# Designing a nanobody against a PIN domain-containing protein

The target is a PIN domain-containing protein from Candidatus Pacearchaeota.

Target sequence: MKKALLDSSFIITCVKQKIDFFEDLTMLGLRILIPQQVTAEIKKLSSRDENAKLTLKVLENEKESFERLNLEKYGKTTDKKIINFANENRDVLVATLDKDIKQKIENGKIVIRGKKKIEVV

Starting nanobody, numbered sequentially along the chain: QVQLVESGGGLVQAGGSLRLSCAASGSISRILATGWYRQAPGKERELVAAITRGGGINYADSVKGRFTISRDNAKNTVYLQMNSLKPEDTAVYYCNFMSSYESGGYYKVDDYWGKGTPVTVSS

Folding the sequences together gives this model.
């Protein structure tokens, strides 16, 4: 069973665009992974960003629909943690809008298309 | 302990139909999705159809319009109606239940797989 690792940019953008990414990814047969470092980033942003605040509520409501993981040992920054984890787990798809992350991994990627559609590339 | 039992496979001529069933023996809580995968010799296992807890349905492009997934939640059973079968549909078909459970204060997501039911479509 393939897994999808989600970063902050992907989750917040899905919430902003009203994309039900939990439903959409689950319909693709993907197990959803959200690093606790990603959740921590969203929490920091929520004090000053309405979309981040809403995103925390969405994550709490859907806590049964994803697996949390701890990427602390994978590097210093959240981006580096994601890149290093992805490189050690080549079967994991990475859902991100971050161009730098996309360029530094060979994993399959999950993106948002212009009609509010999630696509695996 | 949960076991998934597939049935309904077999040999059929092109253009024919088969109906697959998969029943869970035991209790599965927090079912997020159920579905069917298939694997032809020398190929990777691929998703054929999935139905989510909320009733959302996804089909592989190669089977759209020919296959229909359905479920009976009271029986923990998922079905795949396969019509207009083609030789390219020949594979071992596996059912899957994706579920979540709580461990150590957090949720984990796991899969239950059947042992597979062979489907052979002759030309």
């Amino acid at each position: 069973m393939k897994k999808a690792l989600l970063d902050s940019s992907f989750i917040i953008t899905c919430v902003k665009q009203k994309i039900d990414f939990f439903e959409d990814l689950t319909m693709l047969g993907l197990r959803i992974l959200i690093p606790q470092q990603v959740t921590a980033e969203i929490k920091k942003l929520s004090s000053r960003d309405e979309n981040a605040k809403l995103t925390l509520k969405v994550l709490e409501n859907e806590k049964e629909s994803f697996e949390r993981l701890n990427l602390e040992k994978y590097g210093k920054t959240t981006d580096k943690k994601i890149i290093n984890f992805a490189n050690e787990n080549r079967d994991v798809l990475v859902a991100t809008l971050d161009k730098d992350i996309k360029q530094k991994i060979e994993n399959g990627k999950i993106v948002i298309r212009g009609k509010k559609k999630i696509e695996v590339v | 302990q949960v076991q998934l039992v597939e049935s309904g496979g077999g040999l059929v001529q092109a253009g024919g139909s088969l109906r697959l069933s998969c029943a869970a023996s035991g209790s599965i809580s927090r079912i997020l999705a159920t579905g069917w995968y298939r694997q032809a010799p020398g190929k990777e296992r691929e998703l054929v159809a999935a139905i989510t807890r909320g009733g959302g349905i996804n089909y592989a492009d190669s089977v759209k319009g020919r296959f229909t997934i359905s479920r009976d939640n009271a029986k923990n059973t998922v079905y795949l109606q396969m019509n207009s079968l083609k030789p390219e549909d020949t594979a071992v078909y596996y059912c899957n239940f994706m579920s979540s459970y709580e461990s150590g204060g957090y949720y984990k997501v796991d899969d239950y797989w059947g042992k597979g039911t062979p489907v052979t479509v002759s030309s």

Every structure and every change in binding described here is a computational prediction, and none has been measured.

## 1. Lysine in place of Ser100

Problem: The binder's Ser100, in CDR3, hydrogen-bonds to the backbone of the target's Glu64. Can lysine here be regarded as beneficial for engagement of the target?

Solution: No, it is predicted to be highly detrimental, and the starting design remains the parent sequence. The mutant has no reliable docked arrangement. Lysine might seem a natural partner for a glutamate, but the serine's bond is to the backbone, and a long side chain probably cannot reproduce that close approach.

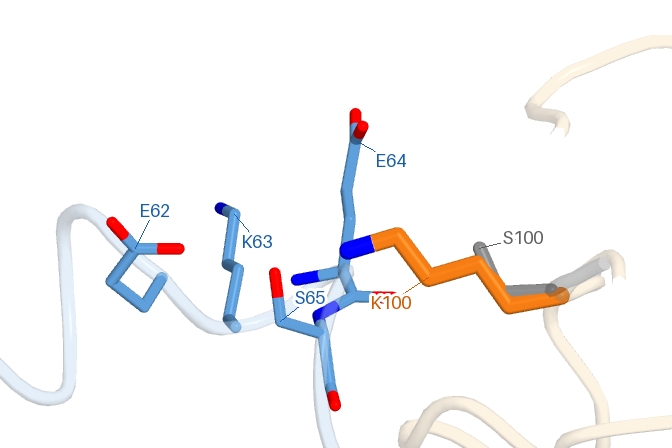
Lysine in place of Ser100, overlaid on the parent's pose near target residues Glu62, Lys63, Glu64 and Ser65, with the old side chain gray, the new one orange and the target's residues blue. Dashes in these pictures mark polar contacts in a single prediction; the text goes by what most predictions agree on, which may be fewer bonds.

## 2. Tyrosine in place of Leu32

Problem: Leu32, in the binder's CDR1, rests against the target's Ser65. How does binding shift, if at all, with tyrosine in its place?

Solution: Predicted binding hardly shifts, so the parent sequence stays. The nanobody docks differently, however, with Tyr32 making a backbone hydrogen bond to the target's Tyr74 and lying against Phe85 and Asn89. The tie therefore does not show that tyrosine suits the original site.

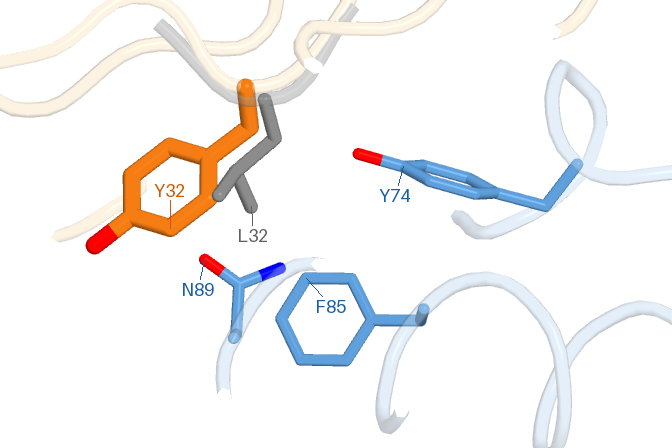
Tyrosine in place of Leu32, with the parent overlaid on the mutant's pose, near target residues Tyr74, Phe85 and Asn89.

## 3. Histidine in place of Tyr107

Problem: The binder's Tyr107, in CDR3, lies against the target's Lys63 and Glu64. Is the histidine mutant worse at binding than the parent sequence?

Solution: No, it is predicted to be about equivalent, and the swap is not adopted. His107 touches the same two residues. A smaller flat ring seems enough to cover this part of the surface.

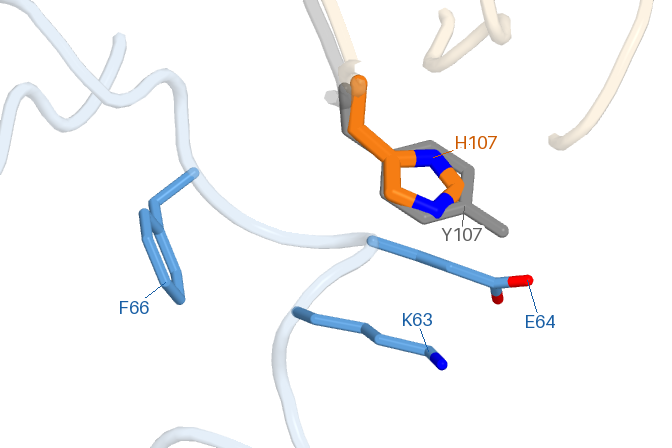
Histidine in place of Tyr107, with target residues Lys63, Glu64 and Phe66.

## 4. Arginine in place of Ser100

Problem: Return to the binder's Ser100 and its hydrogen bond with the target's Glu64 backbone. How does arginine look for binding?

Solution: Poor; predicted binding deteriorates sharply, and serine stays. No trustworthy complex emerges. Arginine has several hydrogen-bond donors, but they sit at the end of a long chain, which probably makes them no substitute for a hydroxyl held close to the loop.

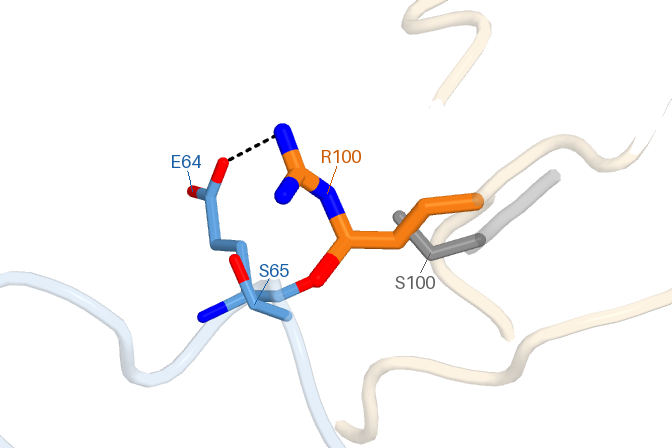
Arginine in place of Ser100, with target residues Glu64 and Ser65.

## 5. Phenylalanine in place of Leu32

Problem: In the parent sequence, Leu32 contacts the target's Ser65. In what direction, if any, would phenylalanine move binding?

Solution: Steeply downward, by prediction, so the swap is dropped. The mutant cannot be placed on the target with confidence. Neither aromatic residue preserves the original docking, which suggests that a rigid ring fits badly beside Ser65. Why only tyrosine finds an alternative is unclear.

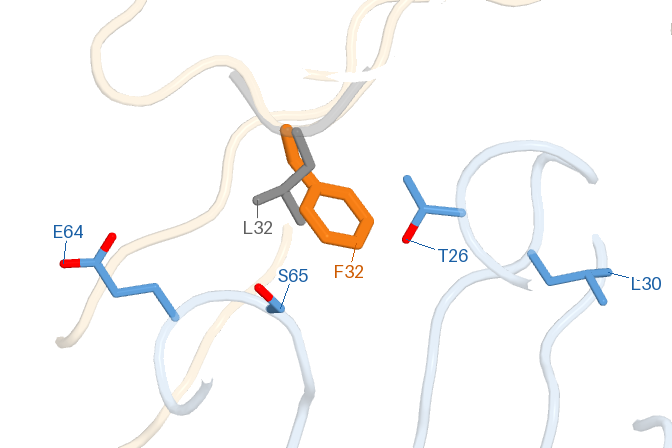
Phenylalanine in place of Leu32, overlaid on the parent's pose near target residues Thr26, Leu30, Glu64 and Ser65.

## 6. Phenylalanine in place of Tyr107

Problem: The binder's Tyr107 covers the target's Lys63 and Glu64. Predict the consequence of phenylalanine, which lacks its hydroxyl, for target engagement.

Solution: Probably no real change in engagement, according to the model, and tyrosine is retained. Phe107 keeps both contacts. As with histidine, the ring appears to do the work, presumably by lying along the hydrocarbon portions of these charged side chains.

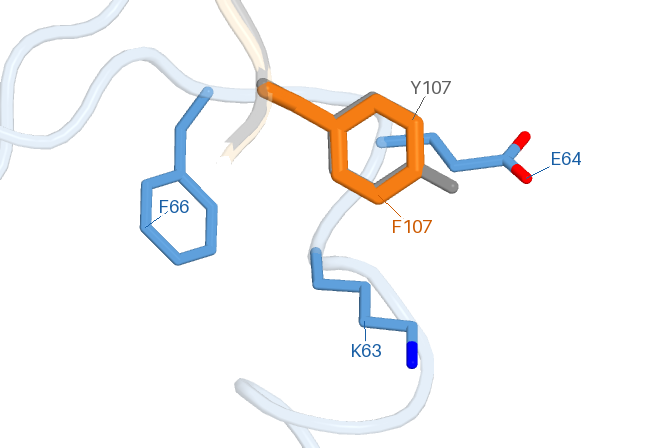
Phenylalanine in place of Tyr107, with target residues Lys63, Glu64 and Phe66.

## 7. Lysine in place of Tyr107

Problem: The same binder tyrosine touches one positive and one negative target residue, Lys63 and Glu64. Would lysine in its place be beneficial for engagement?

Solution: No, the predicted effect is severely detrimental, and the parent sequence stands. The docking becomes uncertain. Any attraction to Glu64 may be offset by Lys63, and a flexible chain lacks the flat face shared by tyrosine, histidine and phenylalanine.

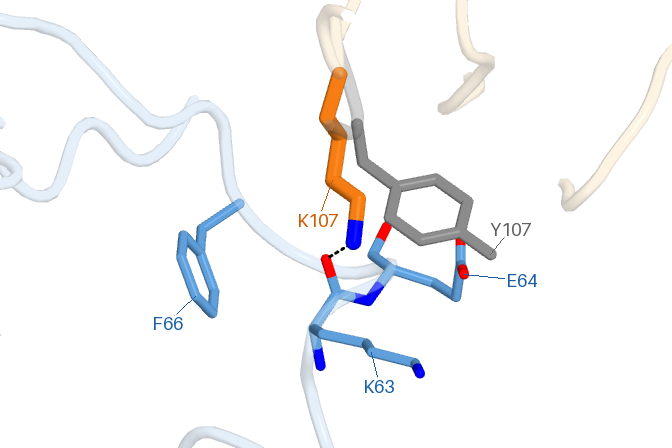
Lysine in place of Tyr107, with target residues Lys63, Glu64 and Phe66.

## 8. Methionine in place of Leu32

Problem: Consider again the binder's Leu32, next to the target's Ser65. Can you say how binding shifts, if at all, with methionine?

Solution: It doesn't shift appreciably in the prediction, so leucine stays. Met32 still rests on Ser65, and the binder's Val109 picks up a contact with the target's Glu67, to no clear benefit. A pliable nonpolar chain of about leucine's size seems to fit where the rings do not.

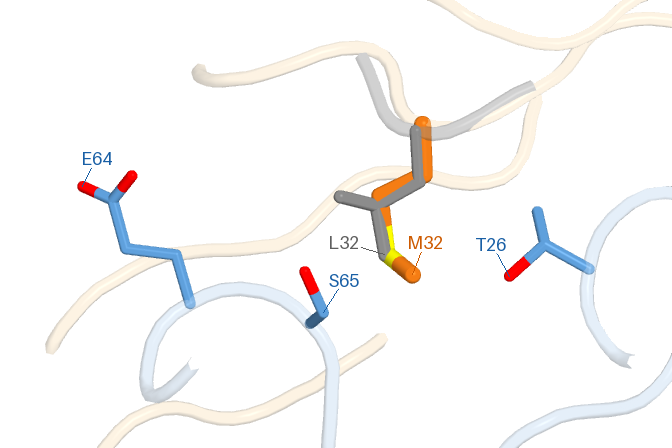
Methionine in place of Leu32, with target residues Thr26, Glu64 and Ser65.

## 9. Tyrosine in place of Thr52

Problem: Thr52, in the binder's CDR2, hydrogen-bonds to the target's Glu23 and nestles against Glu23, Thr26 and Met27. Does the tyrosine mutant bind worse than the parent sequence?

Solution: Yes, it is predicted to be far worse, and it is discarded. No dependable binding mode is found. Threonine sits close against a target helix, where there is probably no room for a large ring.

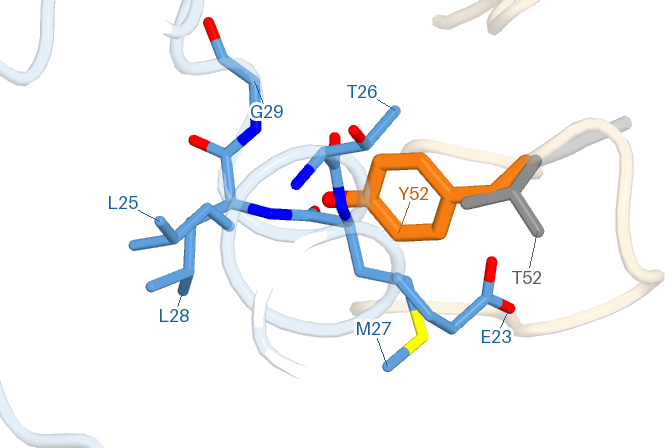
Tyrosine in place of Thr52, overlaid on the parent's pose near target residues Glu23, Leu25, Thr26, Met27, Leu28 and Gly29.

## 10. Leucine in place of Tyr107

Problem: The binder's Tyr107 still lies over the target's Lys63 and Glu64. How does leucine look for binding?

Solution: Poor, with a large predicted loss, so tyrosine remains. The model cannot settle on a convincing complex. Leucine is nonpolar and uncharged, yet it fares as badly as lysine. All three tolerated residues are aromatic, so a flat shape appears to matter more than hydrophobicity alone.

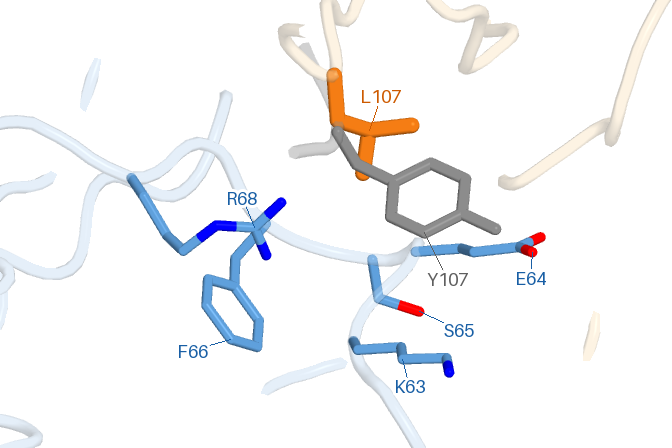
Leucine in place of Tyr107, with target residues Lys63, Glu64, Ser65, Phe66 and Arg68.

## 11. Glycine in place of Ser100

Problem: Glycine removes the side chain with which the binder's Ser100 bonds to the target's Glu64 backbone. Which way, if any, would that move binding?

Solution: Far downward, in the prediction, and serine is kept. Once more there is no credible docking. Crowding cannot explain this result, so the likeliest common thread with lysine and arginine is loss of the short hydrogen bond. Glycine may also loosen the loop.

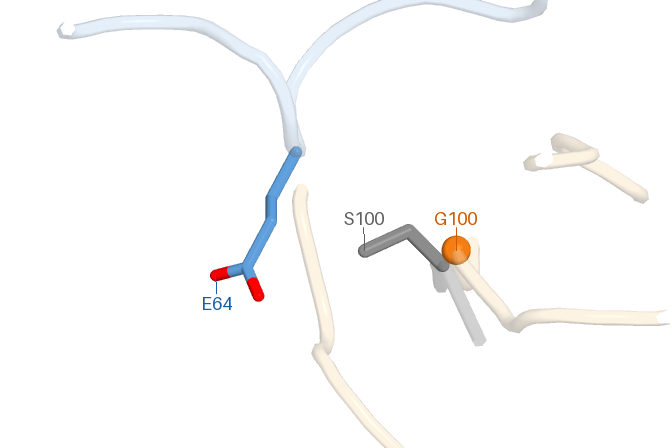
Glycine in place of Ser100, with target residue Glu64.

## 12. Phenylalanine in place of Arg30

Problem: The binder's Arg30, in CDR1, leans on the target's Glu64 and forms a salt bridge with it. Predict the consequence of phenylalanine for engagement.

Solution: Probably stronger engagement, by the model's estimate, and this mutant becomes the parent sequence. Phe30 keeps the contact with Glu64 without the salt bridge, while the binder's Val109 gains a backbone hydrogen bond to the target's Glu67. Exposed salt bridges often contribute little because water competes for both charges, and a ring may offer a steadier surface.

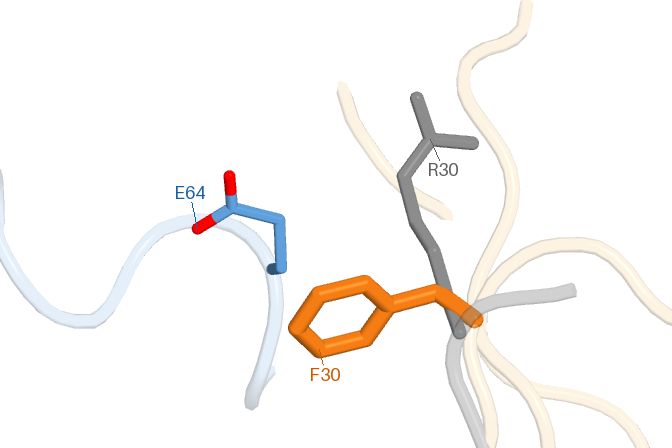
Phenylalanine in place of Arg30, with target residue Glu64.

## 13. Isoleucine in place of Val109

Problem: The binder's Val109, in CDR3, now makes backbone hydrogen bonds to the target's Arg31 and Glu67 and sits against Arg31 and Phe66. Can isoleucine be regarded as beneficial here?

Solution: Yes, it is predicted to be beneficial, and it joins Phe30 in the parent sequence. Ile109 presses against Glu67 as well as Arg31 and Phe66, and the binder's Ser100 gains a packing contact with Glu64. The extra carbon plausibly fills space that valine leaves open.

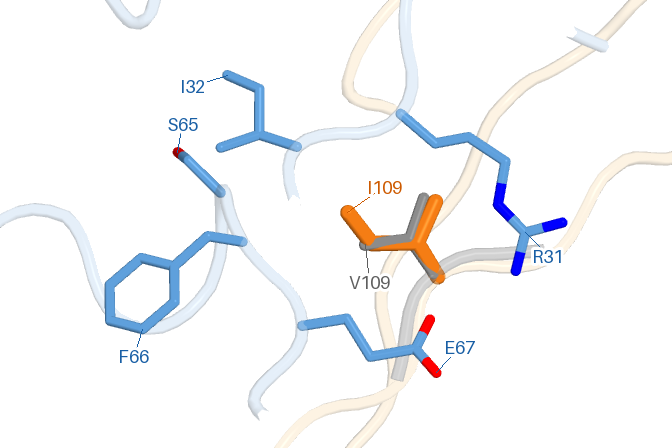
Isoleucine in place of Val109, with target residues Arg31, Ile32, Ser65, Phe66 and Glu67.

## 14. Lysine in place of Gly54

Problem: Gly54, in the binder's CDR2, only grazes the target's Glu23. How does binding shift, if at all, with lysine there?

Solution: Predicted binding shifts upward, and the swap is carried forward with Phe30 and Ile109. Lys54 lies along Glu23 and forms salt bridges with the target's Asp20 and Glu62. The likely advantage is that it reaches a cluster of acidic residues without displacing a useful side chain, unlike lysine at binder positions 100 and 107.

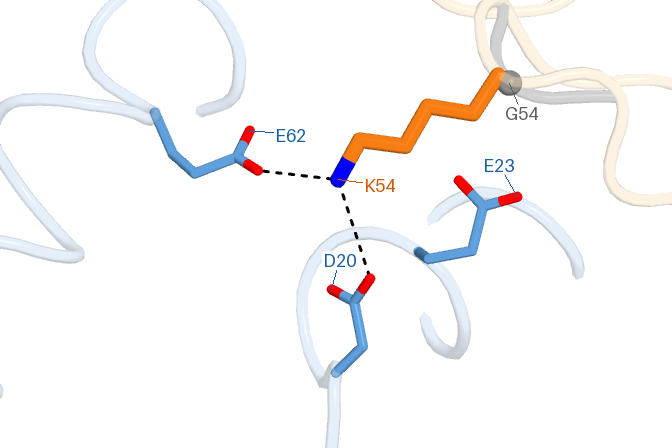
Lysine in place of Gly54, with target residues Asp20, Glu23 and Glu62.

## 15. Leucine in place of Ile109

Problem: In the current parent sequence, Ile109 contacts the target's Arg31 and Phe66, and its backbone hydrogen-bonds to Arg31 and Glu67. Is the leucine mutant worse at binding?

Solution: No, the two are about equivalent in the prediction, and isoleucine stays. Leu109 touches Arg31, Phe66 and Glu67 and keeps the backbone bond to Glu67, though not the one to Arg31. Nonpolar volume seems to count for more than where the chain branches.

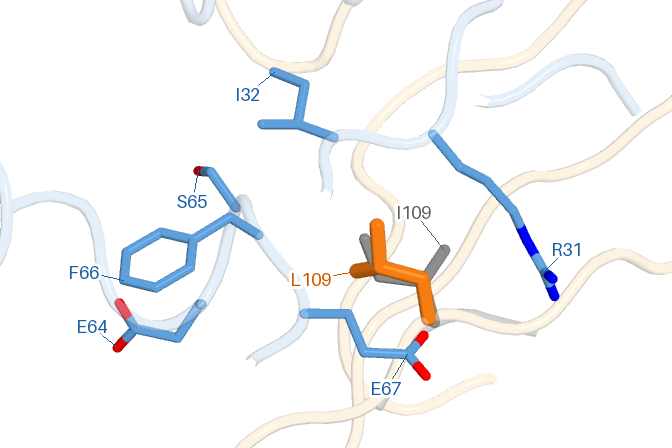
Leucine in place of Ile109, with target residues Arg31, Ile32, Glu64, Ser65, Phe66 and Glu67.

## 16. Alanine in place of Thr52

Problem: The binder's Thr52 still hydrogen-bonds to the target's Glu23 and touches Glu23, Thr26 and Met27. How does alanine look for binding?

Solution: Unremarkable, with predicted binding essentially unchanged, so threonine is retained. Ala52 loses the hydrogen bond but stays against Glu23 and Met27. New contacts may compensate: the binder's Ala33 meets Thr26, its Ala50 meets Met27, and its Arg53 forms a salt bridge with Glu62. Set beside the tyrosine result, this suggests that small size matters more than the hydroxyl.

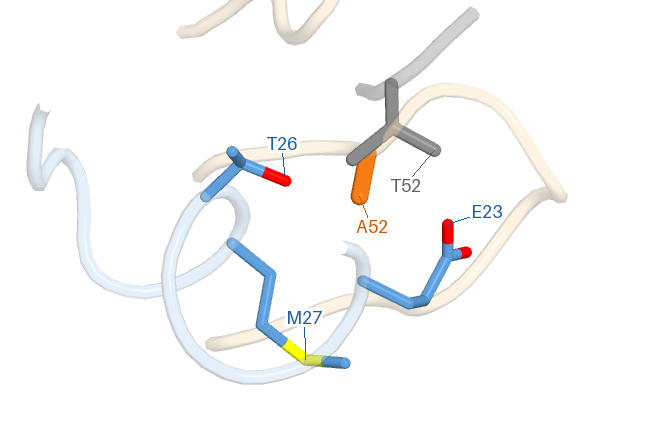
Alanine in place of Thr52, with target residues Glu23, Thr26 and Met27.

## 17. Aspartate in place of Leu32

Problem: The binder's Leu32 remains against the target's Ser65. In what direction, if any, would aspartate move binding?

Solution: Sharply downward, as computed, and the parent sequence is unchanged. The nanobody adopts a different pose, in which Asp32 makes a backbone hydrogen bond to the target's Tyr74. A negative charge is probably unwelcome near Glu64, and it replaces the nonpolar surface that leucine and methionine supply.

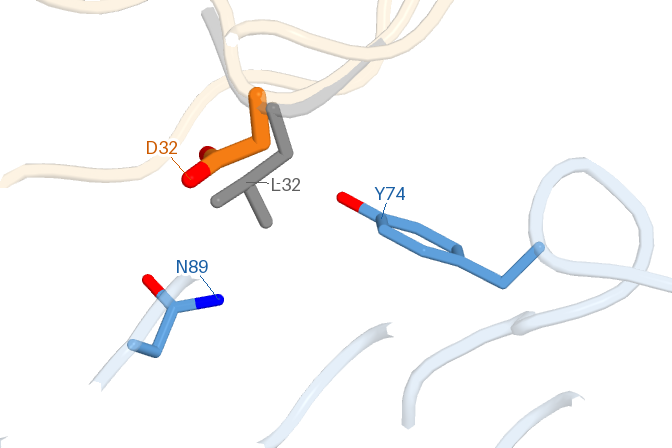
Aspartate in place of Leu32, with the parent overlaid on the mutant's pose, near target residues Tyr74 and Asn89.

## What this target wants from a binder

The best design carries phenylalanine in place of Arg30, lysine in place of Gly54 and isoleucine in place of Val109. It is predicted to bind far better than the starting nanobody, through a confidently modelled interface.

Final sequence: QVQLVESGGGLVQAGGSLRLSCAASGSISFILATGWYRQAPGKERELVAAITRKGGINYADSVKGRFTISRDNAKNTVYLQMNSLKPEDTAVYYCNFMSSYESGGYYKIDDYWGKGTPVTVSS

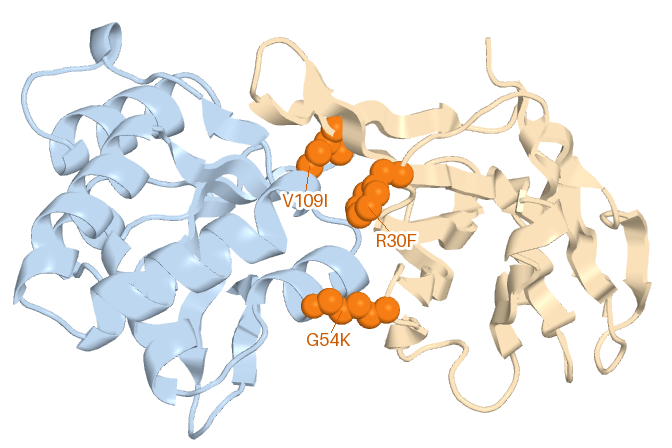
The whole final complex, with the target pale blue, the binder pale orange and the side chains that differ from the start as orange spheres.

Along the target's stretch from Lys63 to Glu67, the predictions favor close, largely uncharged contacts. They call for serine at binder position 100, aromatic rings at 30 and 107, leucine or methionine at 32, and isoleucine or leucine at 109. Beside the target's Glu23 and Met27, they favor a small residue at binder position 52 and a lysine at 54 that reaches Asp20 and Glu62.

Other modelled contacts go untested, including the binder's Asn58 with Met27, its Asp111 with Arg31, and its framework residues Tyr37, Leu47 and Trp113 with Met1 or Leu28.

The predictions argue against lysine, arginine or glycine at binder position 100, lysine or leucine at 107, a bulky ring at 52, and aspartate or an aromatic residue at 32. Although the target's surface is rich in glutamates, added positive charge is favored only where it reaches acidic partners without sacrificing an existing fit.